# Mutating a minibinder against a HAD family phosphatase

The target is a HAD family phosphatase from unclassified bacteria.

Target sequence: MRQSDISVIFDMDGTIFDTERLVLDCWEQVGERHGIPGIREVFMQCIGTNNVRTQEIVYEHYGNDFPYEKFRGESSVLFHEIAGTQGIPVKPGAAELLKYLSEEKVPLGLASSTRLAVVTQELQEAGLYDYFHVVVGGDLLKNSKPAPDIYMMTCRRMGALPENTYAVEDSYNGIRSAHSACLRPIMVPDLMPATEEMRNLSVAVFEDLFQVKEYFETILG

Starting binder sequence: MSARERYRRANEELVRLILEAEERGDDELADALWRAIGILVDAYYYGGDFEEAVEALERYLEERRR

A model of the two together, with the target as the first chain:
């Protein structure tokens, strides 16, 4: 039973790329360098927050004398050193899923909060750019996730109907954004588990992209 | 020059300046340069004109040395 004319739009960080795990690894390495205990626990509390809130959480745990800008800067330098020499790790199943959907002639889009120039470069470096018919970066939009704007724009540029378009996302705000745009959200949690809200807003919640691939094999088979 | 190349070059320059400041014990300058790295990261991933951000930062650093 095959559903004609479906499209799939992917989020990038935490969905295609294992970005948050690399950030965590960098935080832990810098933390160990400076004898800072409990970095993983603090990082987990910071997931999904902006820099201001992240700084507040770090100060709440370590005190207001914590050298936050130095810690953030060192972590960023280490992150870019690793990313520049080894690339950002691709999430298991991402390449396989993209290849499968492309072979099935499913139009693919990418919608990321990250600036388009960076998105394009990272996809090209990973050899994944050519899978996507449309790529939209966060700098093209006034309103960020959870506003529906990025998914609506990506659908428009693909010539895709929202009700026939799946969104593969790892984040709470990403699922809210796709749902608000009337897409069919699929959640693959990264570091934060799915909530009841996420299960209610999503057509499915899977553990990894291999399970997403199996889902589409059933639909398209 | 690609945005990634410009970012790497600016980042390497900032790190070099930080090491020089730390060697001299200029903690105020070192702290300012770490903040500058944070600004550069935000501009590269999320912000507006990356090149403009780098140029503004270099002007700021030159003024602090006067």
């Amino acid at each position: 039973m095959r559903q004609s004319d479906i499209s799939v739009i992917f989020d990038m960080d935490g969905t295609i790329f294992d970005t948050e795990r690399l950030v965590l690894d960098c935080w832990e390495q810098v933390g160990e360098r400076h004898g800072i205990p409990g970095i993983r626990e603090v990082f987990m509390q910071c997931i999904g927050t902006n820099n201001v809130r992240t700084q507040e959480i770090v100060y709440e745990h370590y005190g207001n004398d914590f050298p936050y800008e130095k810690f953030r800067g060192e972590s960023s330098v280490l992150f870019h050193e690793i990313a520049g020499t080894q690339g950002i790790p691709v999430k298991p199943g991402a390449a396989e899923l993209l290849k499968y959907l492309s072979e099935e002639k499913v139009p693919l889009g990418l919608a990321s909060s990250t600036r388009l120039a960076v998105v394009t470069q990272e996809l090209q470096e990973a050899g994944l750019y050519d899978y996507f018919h449309v790529v939209v970066g966060g700098d093209l939009l006034k309103n960020s996730k959870p506003a529906p704007d990025i998914y609506m724009m990506t659908c428009r540029r693909m010539g895709a109907l929202p009700e026939n378009t799946y969104a593969v996302e790892d984040s709470y705000n990403g699922i809210r954004s796709a749902h608000s745009a009337c897409l069919r959200p699929i959640m693959v949690p990264d570091l934060m588990p799915a909530t009841e809200e996420m299960r209610n807003l999503s057509v499915a919640v899977f553990e990894d992209l291999f399970q997403v691939k199996e889902y589409f094999e059933t639909i398209l088979g | 020059m690609s945005a990634r190349e410009r970012y790497r070059r600016a980042n390497e320059e900032l790190v070099r300046l930080i090491l020089e400041a730390e060697e001299r014990g200029d903690d105020e300058l070192a702290d300012a340069l770490w903040r500058a790295i944070g600004i550069l990261v935000d501009a590269y991933y999320y912000g507006g004109d990356f090149e403009e951000a780098v140029e503004a930062l270099e002007r700021y650093l030159e003024e602090r040395r006067r």

All structures and binding outcomes here were computed by a prediction model, and none was measured experimentally.

## 1. Y7L and D42W

The first candidate, carrying Y7L and D42W, was a poorer predicted binder than the starting design, which remained the running best. Binder Tyr7 in helix 1 had packed against and hydrogen-bonded to target His80, while binder Asp42 in helix 2 had formed a salt bridge with target Arg72. Leucine and tryptophan cannot reproduce that polar chemistry, but the candidate could not be placed reliably, leaving the cause uncertain.

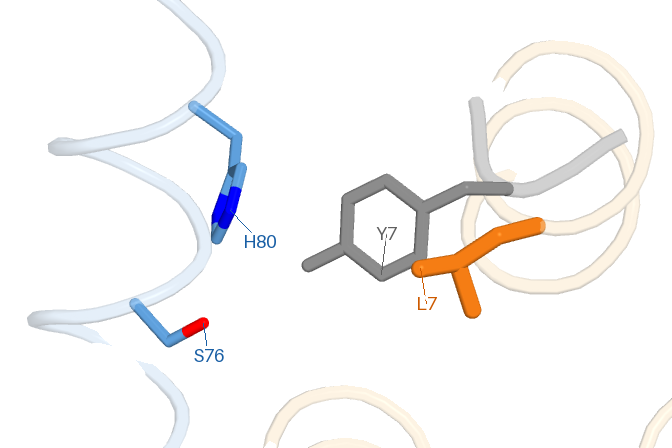
Y7L overlaid on the earlier design's pose near target Ser76 and His80, with the old side chain gray, the new one orange and target residues blue. Here and below, any dashes link polar atoms that lie close in one sampled model; the text goes by what most predictions agree on, which may be fewer bonds.

## 2. R8N

R8N in helix 1 gave a predicted gain and entered the running best. The binder's arginine had only grazed target Gly84, and the shorter, neutral asparagine only grazed target His80. Such faint contacts do not explain the improvement.

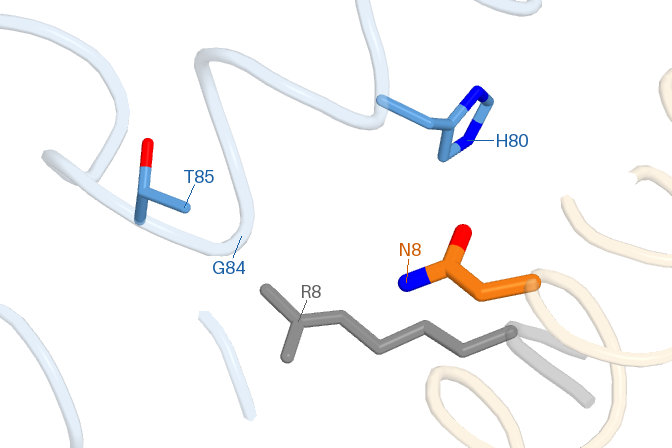
R8N beside target His80, Gly84 and Thr85.

## 3. N11F and D31N

With N11F and D31N, the binder was predicted to bind more tightly, and both mutations were kept. Binder Asn11 had made no lasting contact, whereas Phe11 reached from helix 1 to pack against target Ser76, Val77 and His80. Binder residue 31 brushed target Glu69 before and after, though losing its charge may have eased repulsion.

Binder Asn8 now leaned on target His80, while binder Tyr7 lost its contacts with target Ser76 and His80. The new aromatic packing is a plausible source of the gain, but it was not tested alone.

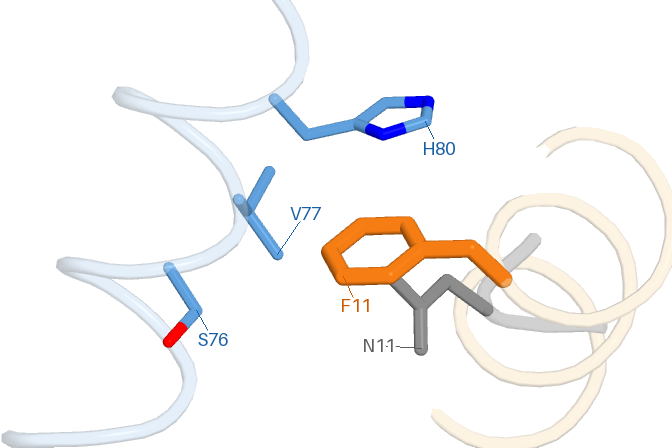
N11F with target Ser76, Val77 and His80.

## 4. R4F and Y45F

R4F with Y45F left predicted binding about the same, so neither was adopted. In helix 1, binder Phe4 retained the arginine's packing against target Gln121 but gave up its salt bridge to target Glu125. In helix 2, binder Phe45 preserved the tyrosine's packing on target Val118 and its backbone-to-backbone hydrogen bond with target Arg115. Unless opposing effects cancelled, neither the salt bridge nor the hydroxyl mattered much here.

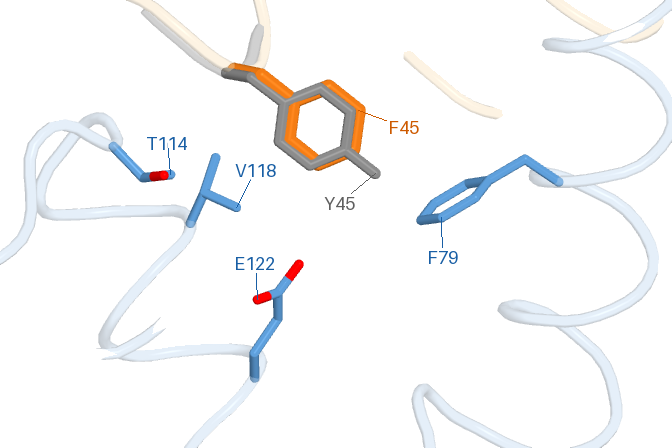
Y45F among target Phe79, Thr114, Val118 and Glu122.

## 5. E22Q and A43D

The predicted effect of E22Q and A43D was roughly neutral, and the running best stood. Neutralizing binder Glu22 in helix 1 reduced its salt bridge with target Lys70 to a glancing contact. Binder residue 43 only skimmed target Arg115, even as a negatively charged aspartate. The Lys70 bridge seemed dispensable, perhaps because water competes well for exposed charges.

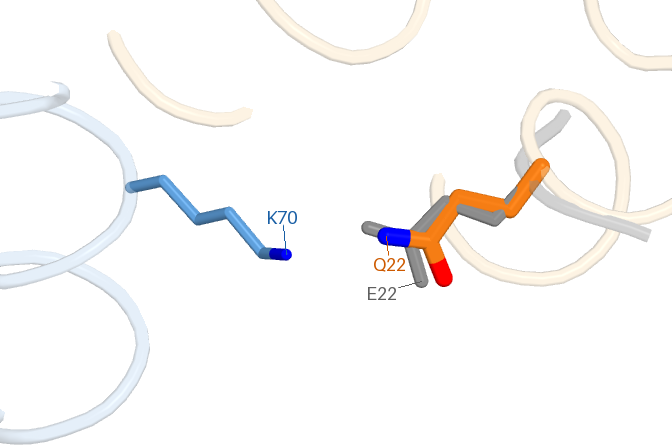
E22Q next to target Lys70.

## 6. W34Q and Y44T

W34Q and Y44T, both in helix 2, produced a large predicted loss and were dropped. Binder Trp34 had lain across target Glu69, Lys70, Gly73 and Glu74, where glycine leaves room for a broad ring. Binder Tyr44 had packed on target Val118 and made a backbone-mediated hydrogen bond with target Arg115. No trustworthy pose emerged for the candidate. Removing both rings probably cost too much buried surface, though their shares are unknown.

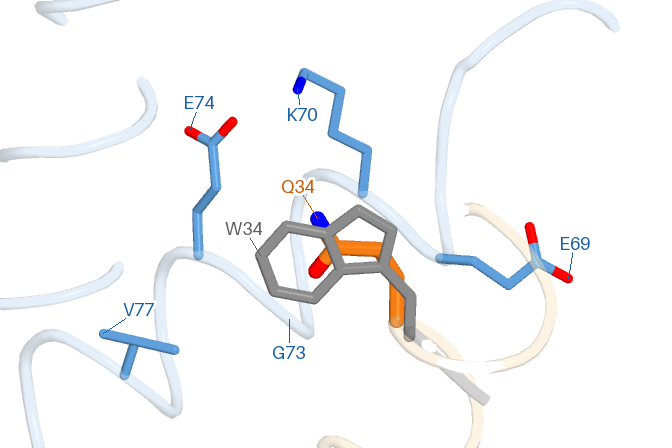
W34Q facing target Glu69, Lys70, Gly73, Glu74 and Val77.

## 7. E12A and V41Q

The candidate with E12A and V41Q was a better predicted binder and became the running best. Binder Val41 in helix 2 had scarcely reached target Ser76. The longer, polar glutamine packed against that serine and hydrogen-bonded to both its side chain and backbone, a likely contribution to the gain. Binder Ala12 shed the glutamate's faint contact with target His80.

Packing shifted nearby: binder Tyr7 replaced Asn8 against target His80, binder Asn31 settled against target Glu69, and binder Phe11 left target Ser76.

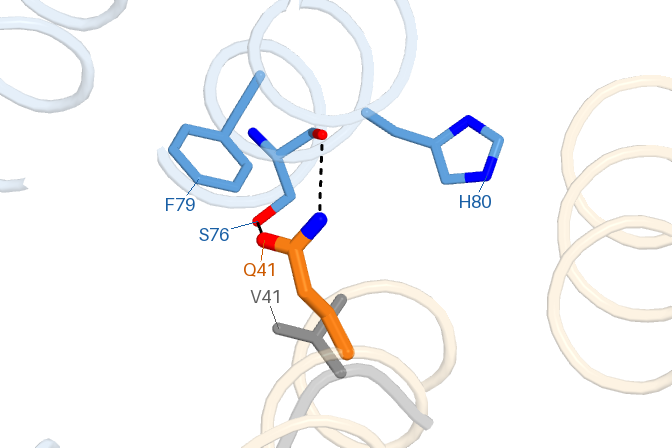
V41Q with target Ser76, Phe79 and His80.

## 8. I37T and Y45R

I37T and Y45R in helix 2 were predicted to destabilize the complex greatly and were not kept. Binder Ile37 had packed on target Val77, but threonine merely brushed target Gly73. Binder Arg45 kept the backbone bond to target Arg115 and formed salt bridges with target Asp13 and Glu122, yet lost the tyrosine's packing on target Phe79 and Val118. The new charge pairs apparently could not repay the hydrophobic contact lost across both positions.

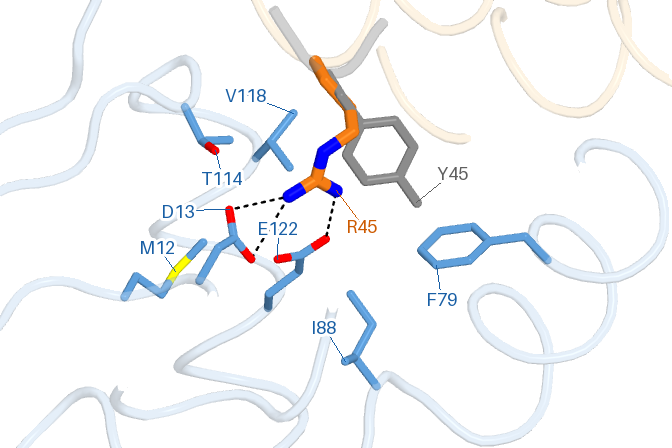
Y45R among target residues including Asp13, Phe79, Val118 and Glu122.

## 9. R35E

R35E alone had a negative predicted effect, leaving the running best unchanged. Binder Arg35 in helix 2 had packed against target Glu69 and formed a salt bridge with it. Glutamate still packed there but put two negative charges close together, and binder Tyr46 lost its packing on target Ser113. Trading attraction for repulsion is the simplest explanation.

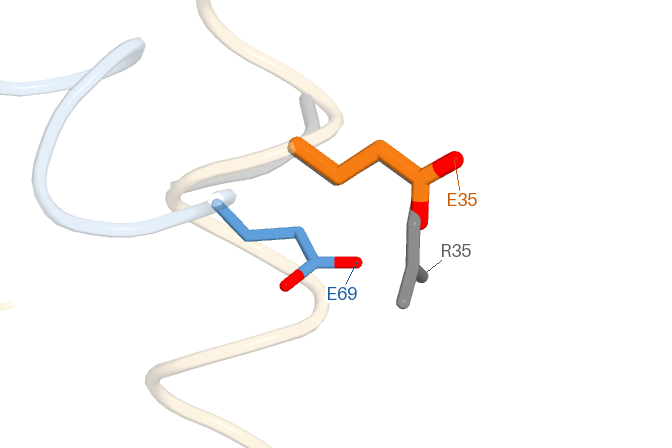
R35E opposite target Glu69.

## 10. R35E and F50Y

Pairing R35E with F50Y made a much poorer predicted binder than the running best, and both were discarded. Binder Glu35 again faced the like charge of target Glu69. In helix 3, binder Tyr50 packed on target Arg115 just as phenylalanine had. The loss exceeded that of R35E alone, suggesting a cost for the added hydroxyl that the contacts do not reveal.

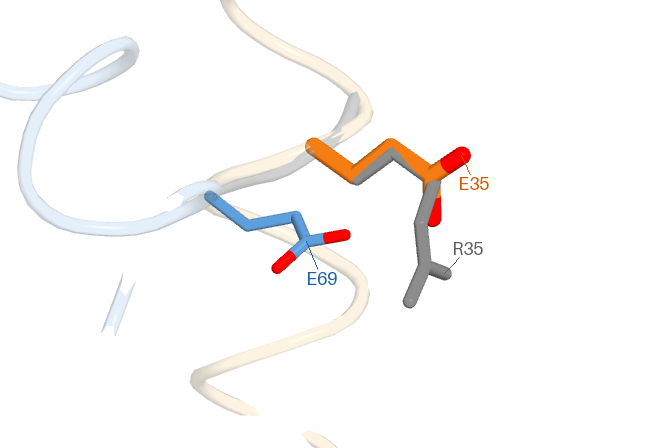
R35E and target Glu69 in the double mutant.

## 11. L19R and G38Y

L19R and G38Y were predicted to stabilize the complex, and both were carried forward. Binder residue 19 in helix 1 made no persistent target contact in either form. In helix 2, binder Gly38 had hardly met target Arg72, whereas tyrosine packed against target Glu69 and Arg72. The ring probably helped by filling empty space along those long side chains, and replacing glycine can also steady a helix. Binder Asp42 exchanged its salt bridge with target Arg72 for a hydrogen bond to target Asn51.

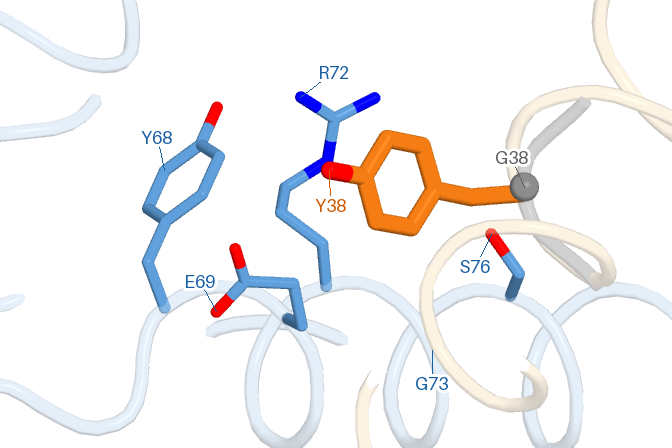
G38Y with target Tyr68, Glu69, Arg72, Gly73 and Ser76.

## 12. Y44N and Y45S

With Y44N and Y45S, the binder was predicted to bind far more weakly, so both tyrosines stayed. These helix 2 positions kept their backbone-mediated bonds to target Arg115, and binder Asn44 added another hydrogen bond to it. However, both lost their packing on target Val118, and binder Ser45 also lost target Phe79. Hydrogen bonds seemed a poor substitute for rings on this hydrophobic patch.

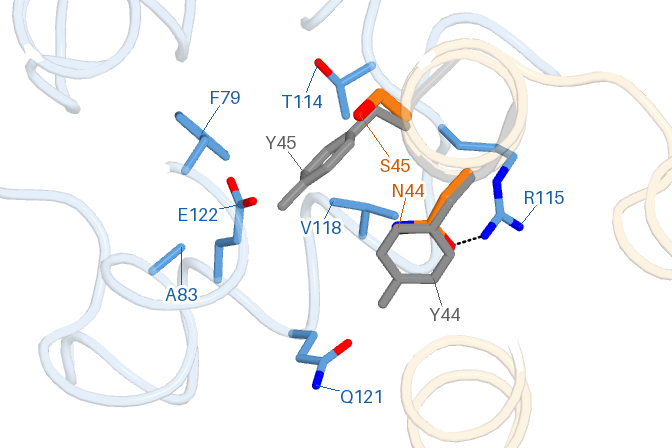
Y44N and Y45S near target residues including Phe79, Arg115 and Val118.

## 13. N8R and Y38A

N8R with Y38A gave a predicted loss and was set aside. Binder Arg8 returned to grazing target Gly84 instead of His80. Binder Ala38 lost the tyrosine's packing on target Glu69 and Arg72, and binder Gln41 loosened its hold on target Ser76. Binder Asp42 switched from target Asn51 back to Arg72. The result fits a preference for bulk at position 38, but this candidate also undid the helpful R8N.

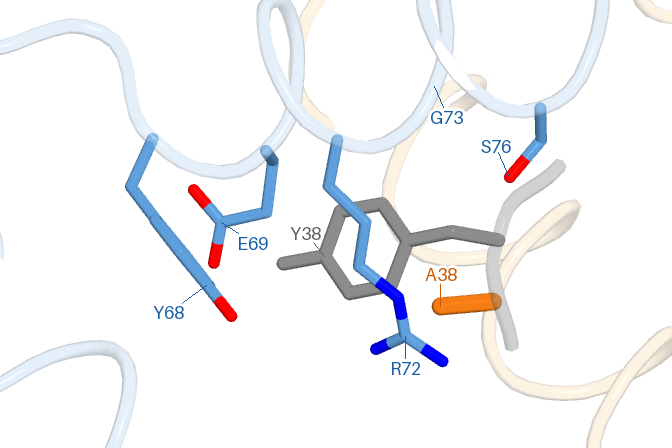
Y38A beside target residues including Glu69, Arg72 and Gly73.

## 14. I37L and F50K

The predicted effect of I37L and F50K was negative, and the running best held. Binder Leu37 packed on target Gly73 where isoleucine had used target Val77. Binder Lys50 gave up the phenylalanine's packing on target Arg115 to pack and form a salt bridge with target Glu122. Binder Tyr44 lost its bond to target Arg115, while binder Arg4 and Asn8 found backbone hydrogen bonds to target Ala83 and Gly84, respectively. The loss may reflect this wider rearrangement.

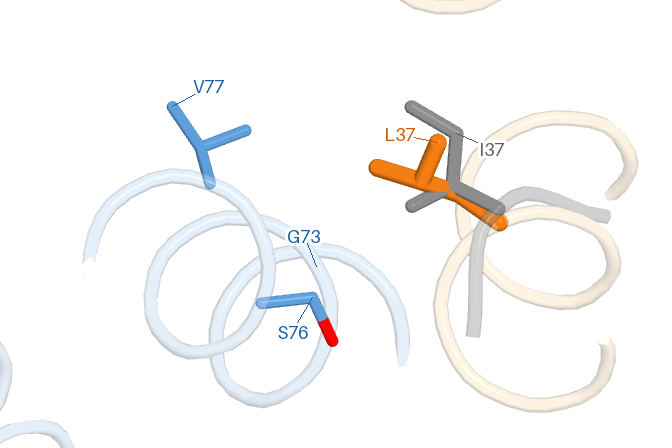
I37L with target Gly73, Ser76 and Val77.

## 15. Q41P and L61V

Q41P and L61V brought a large predicted loss, and neither was retained. Binder Pro41 lost the glutamine's hydrogen bonds and packing with target Ser76, and proline tends to distort a helix. Binder Tyr45 came off target Phe79 and binder Phe50 off target Arg115, although binder Ile37 and Tyr38 gained contacts. Binder residue 61 in helix 3 had no stable target contact either way, making proline the likelier cause.

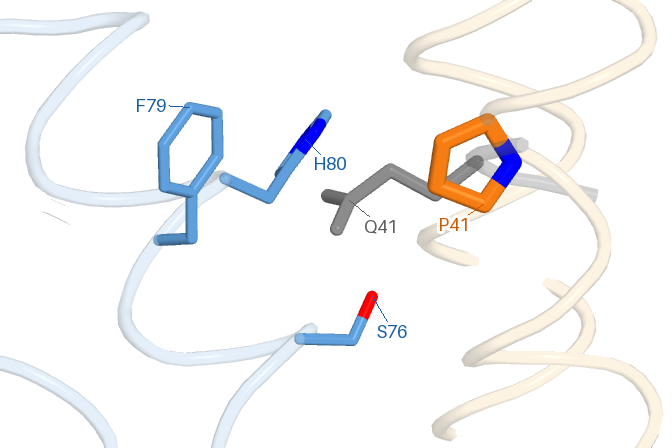
Q41P near target Ser76, Phe79 and His80.

## 16. I39E and Y46E

I39E and Y46E in helix 2 made a better predicted binder, which became the running best. Binder residue 39 stayed clear of the target. Binder Tyr46 had packed on target loop residues Ser113 and Thr114, while glutamate only skimmed target Ser113 and Arg115. Binder Tyr38 gained packing on target Gly73, and binder Asp42 recovered its salt bridge with target Arg72. Better seating of the helix or added negative charge near the target's arginines might account for the gain.

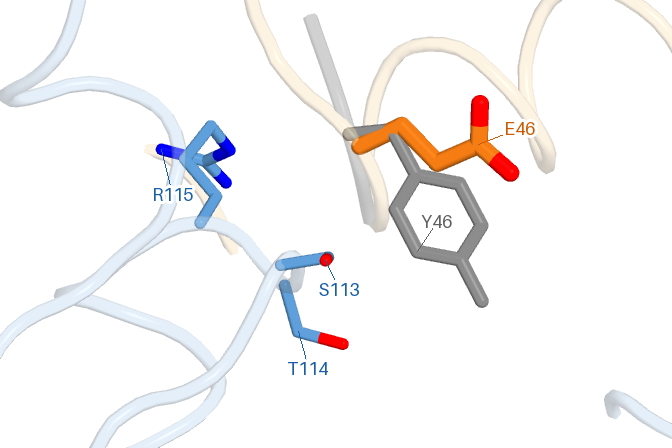
Y46E beside target Ser113, Thr114 and Arg115.

## 17. Y7W and E22W

Y7W and E22W in helix 1 were predicted to destabilize the complex severely and were dropped. Binder Tyr7 had been packing on and hydrogen-bonding to target His80, and binder Glu22 had paired with target Lys70. The candidate's placement was too uncertain to interpret. Since the earlier loss of the Lys70 bridge was tolerated, tryptophan's bulk at either site is a reasonable suspect.

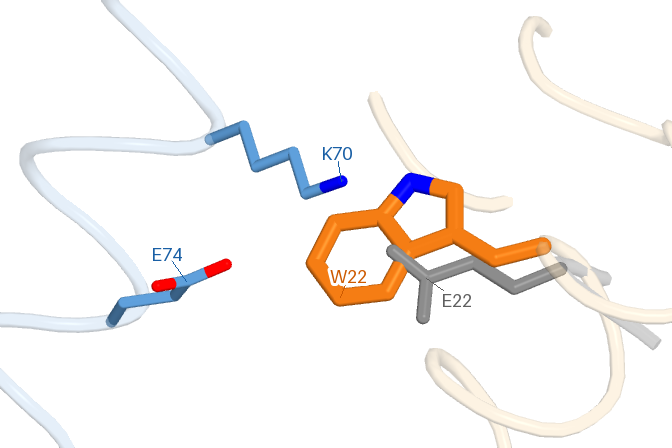
E22W near target Lys70 and Glu74.

## 18. Y7E and E46R

The candidate with Y7E and E46R was predicted to bind much more weakly and was not adopted. Binder Glu7 preserved both packing and hydrogen bonding with target His80, though without a ring. Binder Arg46 brought a positive charge into glancing contact with target Arg115, and binder Asp42 lost its salt bridge to target Arg72. Small contact gains elsewhere did not compensate. Lost aromatic surface or charge repulsion could be responsible, but the contacts do not settle it.

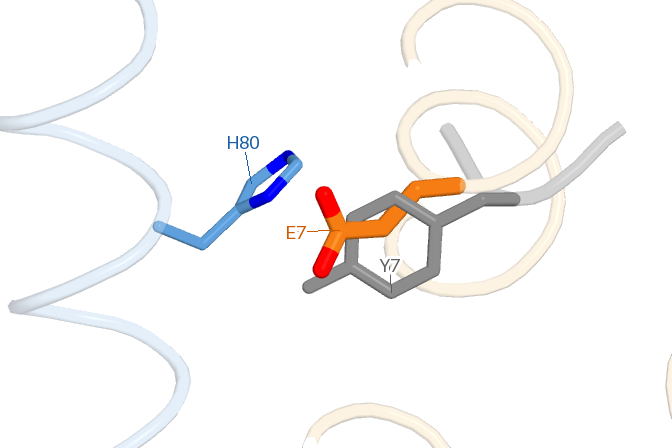
Y7E beside target His80.

## What the predictions favor against this target

Candidate 16 was the best overall, a far better predicted binder than the start, with a confidently modelled interface. It carried R8N, N11F, E12A, L19R, D31N, G38Y, I39E, V41Q and Y46E.

Final binder sequence: MSARERYNRAFAELVRLIREAEERGDDELANALWRAIYELQDAYYEGGDFEEAVEALERYLEERRR

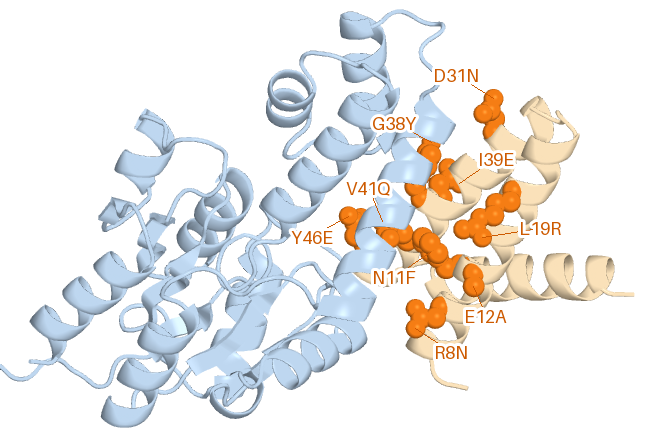
The final complex, with the target pale blue, the binder pale orange and side chains that differ from the start as orange spheres.

The predictions favor aromatic packing along the target helix spanning Glu69 to His80. Binder Trp34 and Tyr38 covered the area around target Gly73, supported by binder Ile37, while binder Tyr7 and Phe11 met target His80. Binder Tyr44 and Tyr45 covered the neighboring patch at target Val118 and Phe79, and phenylalanine appeared acceptable at position 45. Most mutations came in pairs, so these individual roles remain inferences.

Among polar residues, the predictions favor binder Gln41 for hydrogen bonding to target Ser76, binder Arg35 opposite target Glu69, and asparagine over arginine at binder position 8. Binder Asp42 bridged target Asn51 and Arg72, and glutamate suited binder position 46. The salt bridges from binder Arg4 and Glu22 looked less important.

The predictions disfavor a negative charge at binder position 35, proline at 41, and small or charged replacements for the rings at 34, 38, 44 and 45. Every candidate that replaced binder Tyr7, Ile37 or Phe50 also fared worse, so those are best left alone. New salt bridges did not rescue candidates that gave up hydrophobic packing.